Q: How does a nanobody cover an oily, aromatic helix flanked by arginines, with a proline-rich loop nearby? That is the problem posed by this bacterial polyketide cyclase/dehydrase.

Target: MEFSITTDVDAPPQVVFAVLSEVERWPEWTPTVTRVERLGDAGAPLALGSRLRIVQPKVPPGEWTVTALEPDRGFRLVSRSPGATVEANHRAEPTEGGQRSRVTLSVTFGGFLGRAIGWFMRGLNERYLAEEAAGLKRRSEERARGTA

Starting nanobody: EVQLVESGGGLVQAGDSLRLSCTASGRGLSIGAMAWFRQAPGKEREFVSVIRWSDLDTDYADSVRGRFSISADSAKNTVYLQMNSLKPEDTAVYYCAVLDERYLREENTLIGNFHWGQGTQVTVSS

Backbone model:
Amino acid sequence: MEFSITTDVDAPPQVVFAVLSEVERWPEWTPTVTRVERLGDAGAPLALGSRLRIVQPKVPPGEWTVTALEPDRGFRLVSRSPGATVEANHRAEPTEGGQRSRVTLSVTFGGFLGRAIGWFMRGLNERYLAEEAAGLKRRSEERARGTA
Amino acid sequence: EVQLVESGGGLVQAGDSLRLSCTASGRGLSIGAMAWFRQAPGKEREFVSVIRWSDLDTDYADSVRGRFSISADSAKNTVYLQMNSLKPEDTAVYYCAVLDERYLREENTLIGNFHWGQGTQVTVSS
């Protein structure tokens, strides 16, 4: 079961990716994340195989692994549990000759439990994606303009 | 110590109907949803149907949609599965599960919020 949102961002994909890849700073621009902790690689750049602990309101904290990463475009996080998987994708595609971006945020619930969990939480999932997209847009556009 | 008590399984012929029931109990239990899963011999457990406790909205696996119906008696913490037009491929152990809202805030994976019943056997002969 998949949930997705797409938004246009007035910033190059490089800027959007920089905001996204600074995972410990996510609470600064989205209310959907309370805290992100790097596991076993403190101080290293976000890379394939990086592990994160993400704490969010109204959901149990999750441990996530970066399972795909394309510099300046996006990355995928996966959380695995008995009977279920959760996949979060973050993509920034260039528009307007690379001066702007089309950003897609998605979450997919898999495994035999994923259908029930994703369906039960669908309102929360949709709201969290909308809030994350809005925050990412604001933060990236501020950074692209050089405003601090 | 959430307990789930399932009943209503049995041996029937193709085309018959069965009704399963499951009652959840436990101190402080806060039901978010109740669901049915099934597991045939040698196969993985699969989703059958779910009902959300707050609004009684429902969902079904494609393989049972139109044949099975989930319902609830919220006052009794009880869920039912009406299984019509049964087929031999519906033969499985049927498990009741409850999604406990209390566990949404604990340091577990998102999936650790389910409590499971012991299962009830449904056998559909051709």
């Amino acid at each position: 079961m998949e949930f997705s949102i797409t938004t246009d961002v007035d910033a190059p994909p490089q800027v959007v990716f920089a905001v996204l890849s600074e995972v410990e700073r996510w609470p600064e621009w989205t209310p959907t994340v309370t805290r992100v902790e790097r596991l076993g690689d403190a101080g290293a750049p976000l890379a394939l195989g990086s592990r994160l602990r993400i704490v969010q309101p109204k959901v149990p904290p999750g441990e996530w692994t970066v399972t795909a990463l394309e510099p300046d475009r996006g990355f995928r996080l996966v959380s695995r549990s008995p009977g279920a998987t959760v996949e979060a994708n973050h993509r920034a595609e260039p528009t307007e000759g690379g001066q702007r971006s089309r950003v897609t945020l998605s979450v997919t619930f898999g495994g035999f439990l994923g259908r029930a969990i994703g369906w039960f939480m669908r309102g929360l999932n949709e709201r969290y994606l909308a809030e994350e997209a809005a925050g990412l847009k604001r933060r990236s556009e501020e950074r692209a303009r050089g405003t601090a | 110590e959430v307990q789930l008590v399932e009943s209503g399984g049995g041996l029937v012929q193709a085309g018959d109907s069965l009704r399963l029931s499951c009652t959840a109990s436990g101190r402080g239990l806060s039901i978010g949803a109740m669901a049915w899963f099934r597991q045939a011999p040698g196969k993985e457990r699969e989703f059958v149907s779910v009902i959300r406790w707050s609004d009684l909205d429902t969902d079904y696996a494609d393989s049972v949609r139109g044949r099975f119906s989930i319902s609830a008696d919220s006052a009794k913490n009880t869920v039912y599965l009406q299984m019509n037009s049964l087929k031999p491929e519906d033969t499985a152990v049927y498990y009741c599960a409850v999604l406990d809202e209390r566990y949404l805030r604990e340091e577990n994976t998102l999936i650790g919020n389910f409590h499971w019943g012991q299962g009830t056997q449904v056998t559909v002969s051709s």

A: It has to bury nonpolar surface while accommodating charge. All structures and binding outcomes here are computed predictions, not measurements. Numbering runs sequentially along each chain, without an antibody scheme. Swaps are always in the binder, and each round is compared with the incumbent, the best design so far.

Q: What about G32T/N108S? G32 in CDR1 grazes target F120, and N108 in CDR3 grazes target P60 and P61.

A: The predicted effect is negative. T32 packs against F120 while S108 loses steady contact, so added packing does not guarantee a gain.

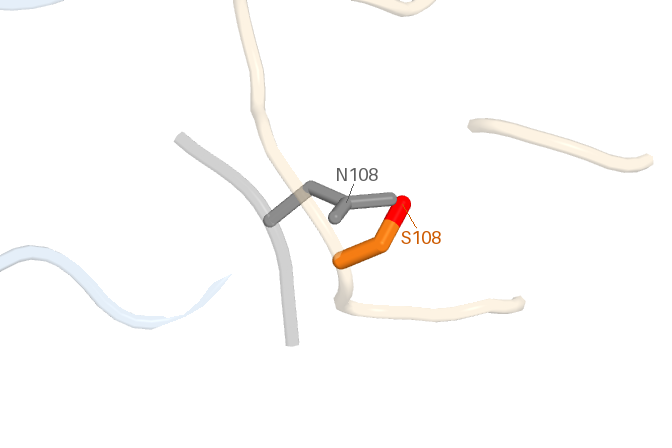
N108S, with no target residue close enough to draw; close-ups show old side chains gray, new ones orange and target residues blue. Here and below, any dashes link polar atoms that lie close in one sampled model; the text counts only contacts that most of the models share.

Q: And T58L/E106V? T58 in CDR2 brushes target W119; E106 in CDR3 has no steady partner.

A: The pair is predicted to be tolerated, with no real gain. L58 only brushes W119 and V106 skims target P60, so probably neither buries much surface.

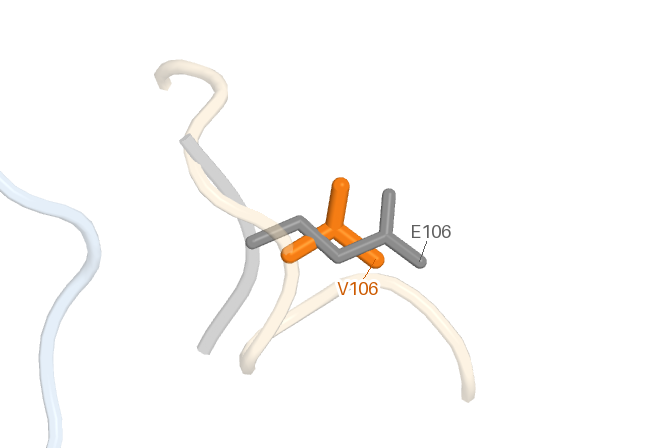
E106V, with no target residue within drawing range.

Q: R52W/N108V? R52 in CDR2 lies against target W119 and F120, near the like charge of target R122; N108 grazes the proline loop.

A: It scores far below the incumbent, and no reliable pose emerges. A rigid indole may not fit where flexible arginine does, though valine could contribute.

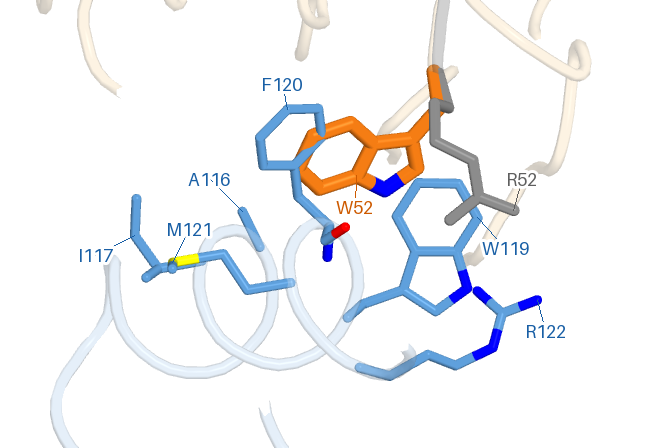
R52W laid onto the earlier pose, near target W119, F120 and R122.

Q: I51D/N113D adds two acids. I51 in CDR2 lightly touches target W119, and N113 in CDR3 target P60.

A: The modelled interface deteriorates. Neither aspartate finds a partner, and the pose shifts: binder F47 leaves target R115 and A116, while binder A35 and F37 reach target F120. Losing the hydrophobic I51 may unsettle the base of CDR2.

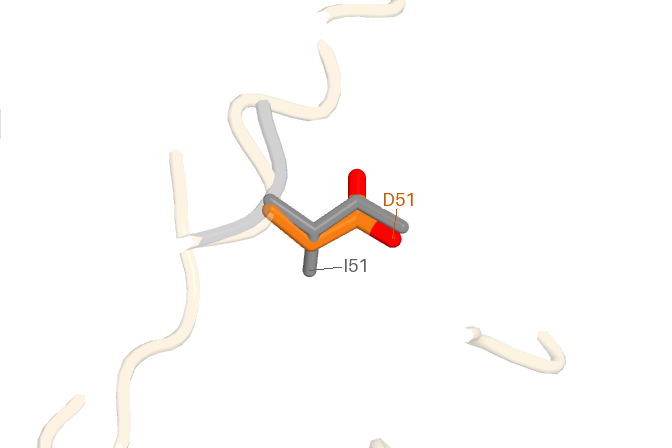
I51D, the old binder laid onto the new pose, with no target residue near enough to draw.

Q: What of A33H/I51W? A33 in CDR1 sits against target F120, with I51 at the fringe of target W119.

A: The predicted effect is strongly negative, leaving no dependable pose. Both side chains grow, so crowding is plausible.

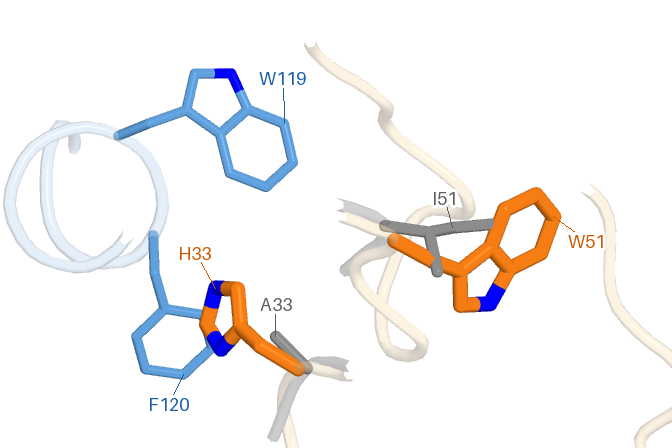
A33H/I51W laid onto the earlier pose, beside target W119 and F120.

Q: V50L/L99F stays hydrophobic. V50 in CDR2 meets target W119, and L99 in CDR3 meets target F120.

A: It ranks far lower, and the binder cannot be placed with confidence. The fit around these rings seems to depend on shape as well as oiliness.

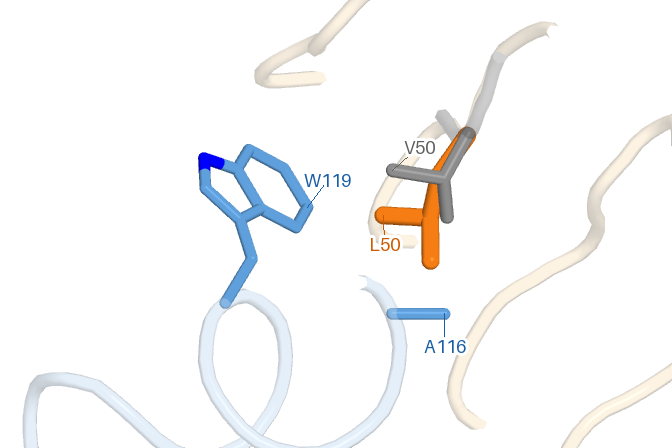
V50L beside target A116 and W119.

Q: R52Y/T58P? R52 rests on target W119 and F120, and T58 brushes W119.

A: This is predicted to be severely damaging, with no trustworthy pose. Tyrosine may crowd the target's rings, or proline may distort CDR2.

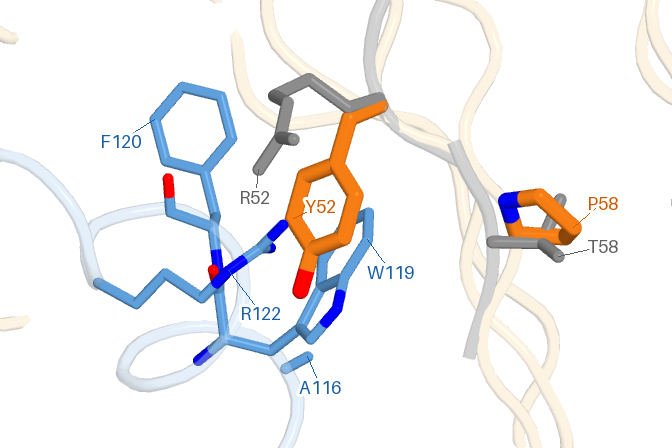
R52Y/T58P laid onto the earlier pose, near target A116, W119, F120 and R122.

Q: D57L/L99S? D57 in CDR2 lies on target W119 and salt-bridges target R122; L99 covers target F120.

A: The modelled interface deteriorates sharply, and its pose becomes uncertain. Removing a charge partner and a nonpolar cover together could explain it, but their shares are unknown.

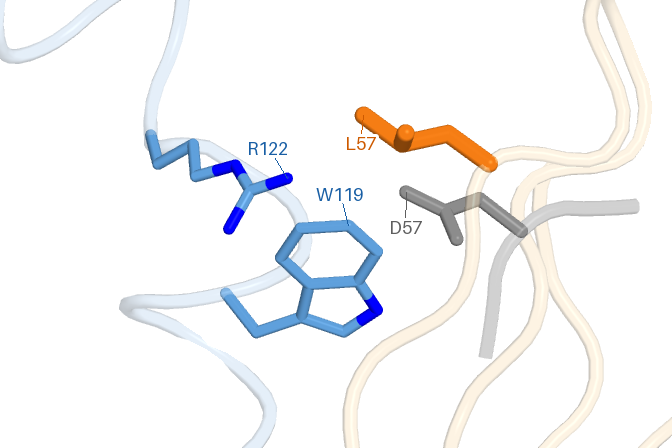
D57L beside target W119 and R122.

Q: T58A/N108G trims two residues that graze the target, at W119 and at P60 and P61 respectively.

A: It ranks higher and becomes the incumbent. Both contacts stay light, but binder V50 and F114 now pack against target A116, and D57 gains a backbone hydrogen bond with target W119. Smaller residues may let the binder settle closer.

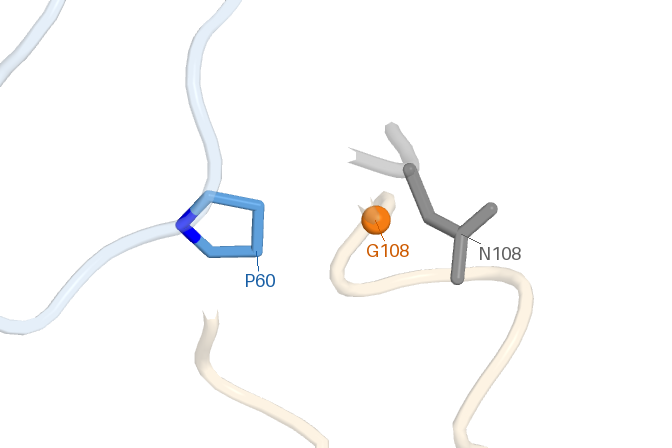
N108G beside target P60.

Q: Y103P/T109I? Both CDR3 residues skim target P60.

A: The predicted effect is negative. P103 loses contact and I109 reaches target M121, while binder A33, R52 and L110 lose their packing on target F120, W119 and I117 respectively. A reshaped CDR3 may disturb the grip on the helix.

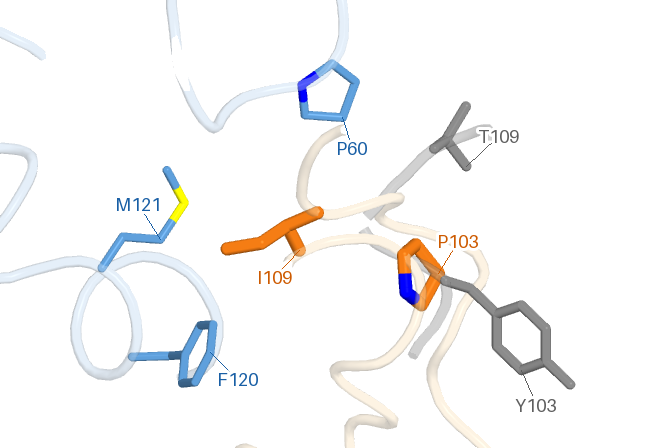
Y103P/T109I, the old binder laid onto the new pose, near target P60, F120 and M121.

Q: D59S/G108R? D59 in CDR2 salt-bridges target R115 and touches target W119; G108 grazes the prolines.

A: It scores about level, so the incumbent stays. S59 keeps W119 and hydrogen-bonds to R115, perhaps standing in for the salt bridge. R108 merely skims target P60, and binder I111 picks up target P82.

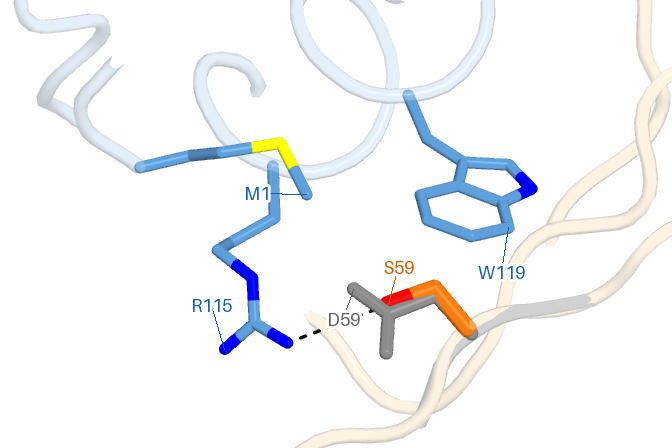
D59S near target M1, R115 and W119.

Q: R52Y/I111V? R52 now hydrogen-bonds to target W119's backbone besides packing on W119 and F120. I111 in CDR3 contacts target S81, A84 and L113.

A: It falls far below the incumbent in the ranking, without a credible pose. Every aromatic tried at 52 accompanies such a collapse, which casts suspicion on rings there, though none is tested alone.

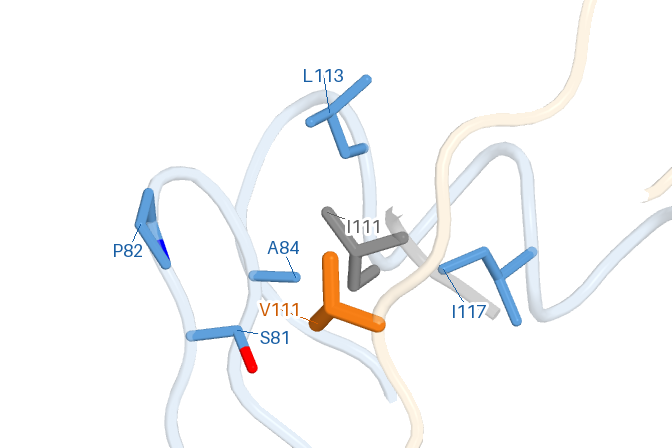
I111V near target S81, P82, A84, L113 and I117.

Q: D59S/R105Y? D59 pairs with target R115, and R105 in CDR3 brushes target P60 and P61.

A: The predicted effect is neutral. Y105 packs against target K58, and S59 holds target W119 without bonding to R115. That salt bridge looks dispensable.

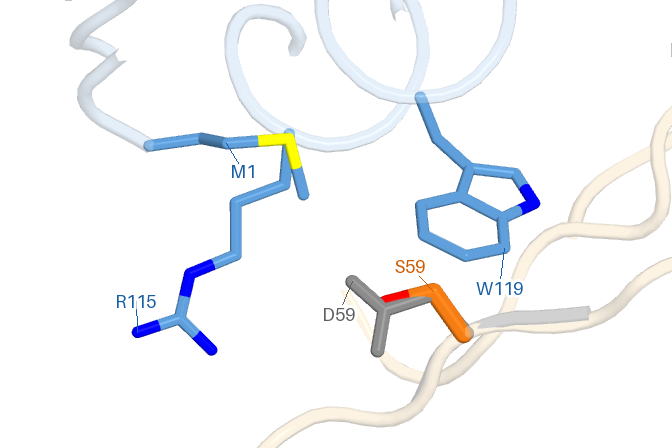
D59S alongside target M1, R115 and W119.

Q: E101S/G112L? In CDR3, E101 grazes target F120 and G112 has no steady contact.

A: The modelled interface improves, and both swaps carry forward. S101 packs on F120, and L112 spans target P60 and F120, probably filling space between loop and helix. Binder L110 moves from target I117 to K58, while binder L104 and I111 let go of target F120 and S81 respectively.

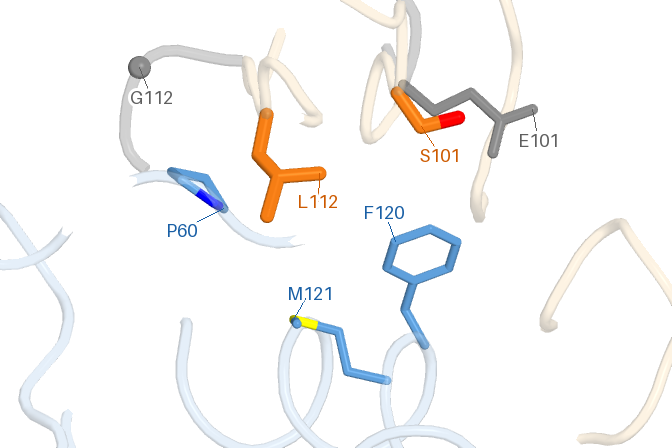
E101S/G112L, the old binder laid onto the new pose, near target P60, F120 and M121.

Q: G32L/V50W? G32 grazes target F120, and V50 nestles against target A116 and W119.

A: It is predicted to be highly damaging, and no convincing pose remains. Together with the V50L round, this suggests little spare room at 50, though both come with a second swap.

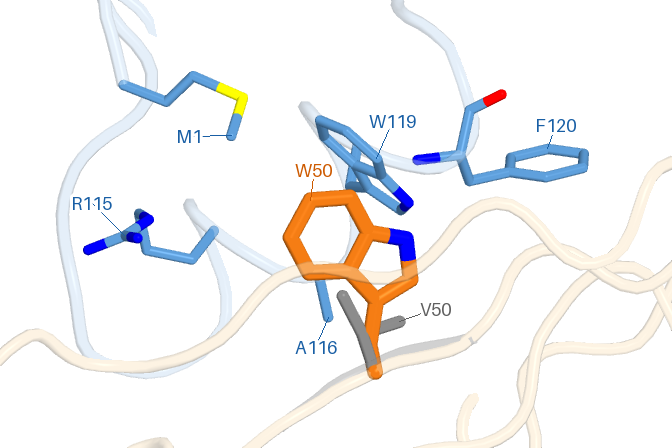
V50W laid onto the earlier pose, near target R115, A116, W119 and F120.

Q: L104D/T109V? In CDR3, L104 now lacks a steady partner, and T109 skims target V59, P60 and P61.

A: This scores above the incumbent and replaces it. V109 packs on P61, binder L110 gains packing and a backbone hydrogen bond with V59, and binder E107 salt-bridges target R35. Valine keeps threonine's shape without the hydroxyl, which should suit proline. D104 touches nothing steadily, so contacts do not explain its part.

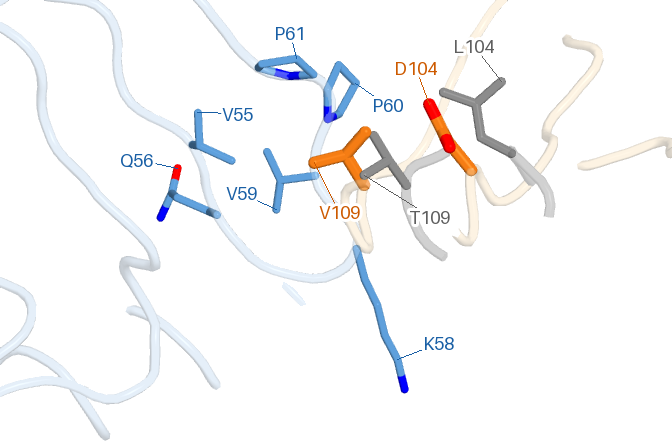
L104D/T109V near target K58, V59, P60 and P61.

Q: R52K/D59F? R52 holds target W119 and F120, and D59 holds target R115 and W119.

A: The ranking is essentially unchanged, and the incumbent stays. K52 keeps both rings, near target R122's like charge, and F59 packs on target M1, R115 and W119. Binder D57 gains a salt bridge to R122, but hydrogen bonds from binder positions 52, 57 and 60 vanish, as does V50's contact with target A116. Gains and losses may cancel.

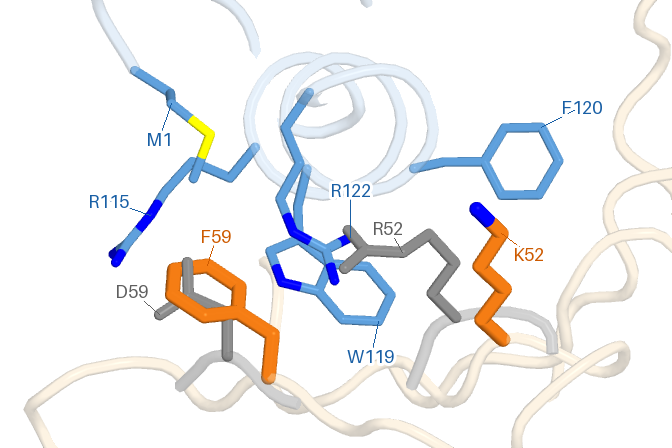
R52K/D59F near target M1, R115, W119, F120 and R122.

Q: S101R/G108L? S101 sits on target F120, and G108 now shares a backbone hydrogen bond with target K58.

A: It ranks lower. R101 still packs on F120, but L108 loses contact. Arginine at 108 is tolerated before that bond forms, so glycine may matter more in the present loop arrangement.

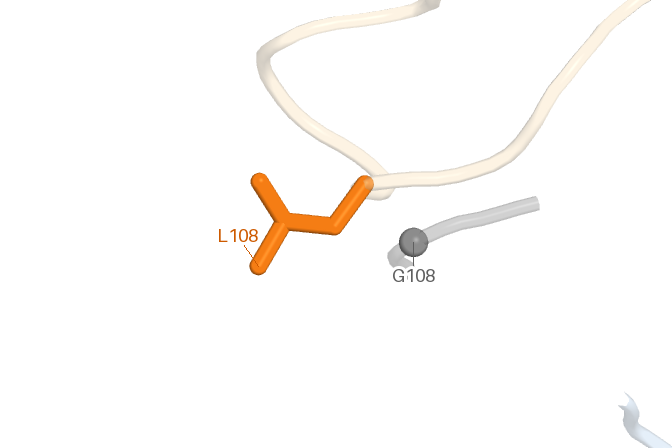
G108L, with no target residue close enough to show.

Q: Which design is best overall?

A: The one carrying T58A/E101S/L104D/N108G/T109V/G112L. It ranks far higher than the start, with a confidently predicted interface.

Final nanobody: EVQLVESGGGLVQAGDSLRLSCTASGRGLSIGAMAWFRQAPGKEREFVSVIRWSDLDADYADSVRGRFSISADSAKNTVYLQMNSLKPEDTAVYYCAVLDSRYDREEGVLILNFHWGQGTQVTVSS

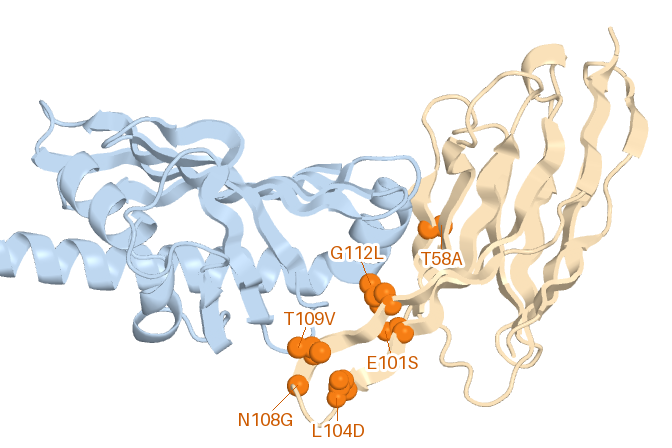
The final complex, target pale blue and binder pale orange, with side chains changed from the start as orange spheres.

Q: So what does this target want?

A: The predictions favor a close, mostly nonpolar fit around the helix. Binder F37, F47, F114 and W116 provide aromatic cover for the stretch from target F112 to I117, though none is varied. Target W119 and F120 favor small binder residues at 33 and 101, valine at 50, leucine at 99 and 112, and a long, flexible cation at 52. Binder D57 is worth keeping beside W119, whereas binder position 59 accepts aspartate, serine or phenylalanine.

The target's proline loop favors backbone pairing through binder G108 and L110, with V109 against target P61 and binder E107 reaching target R35. Since every swap comes paired, individual credit remains an inference. The modelled results argue against rings at binder position 52, extra bulk at 33 and 50, replacing I51 or L99, and introducing proline into these CDRs.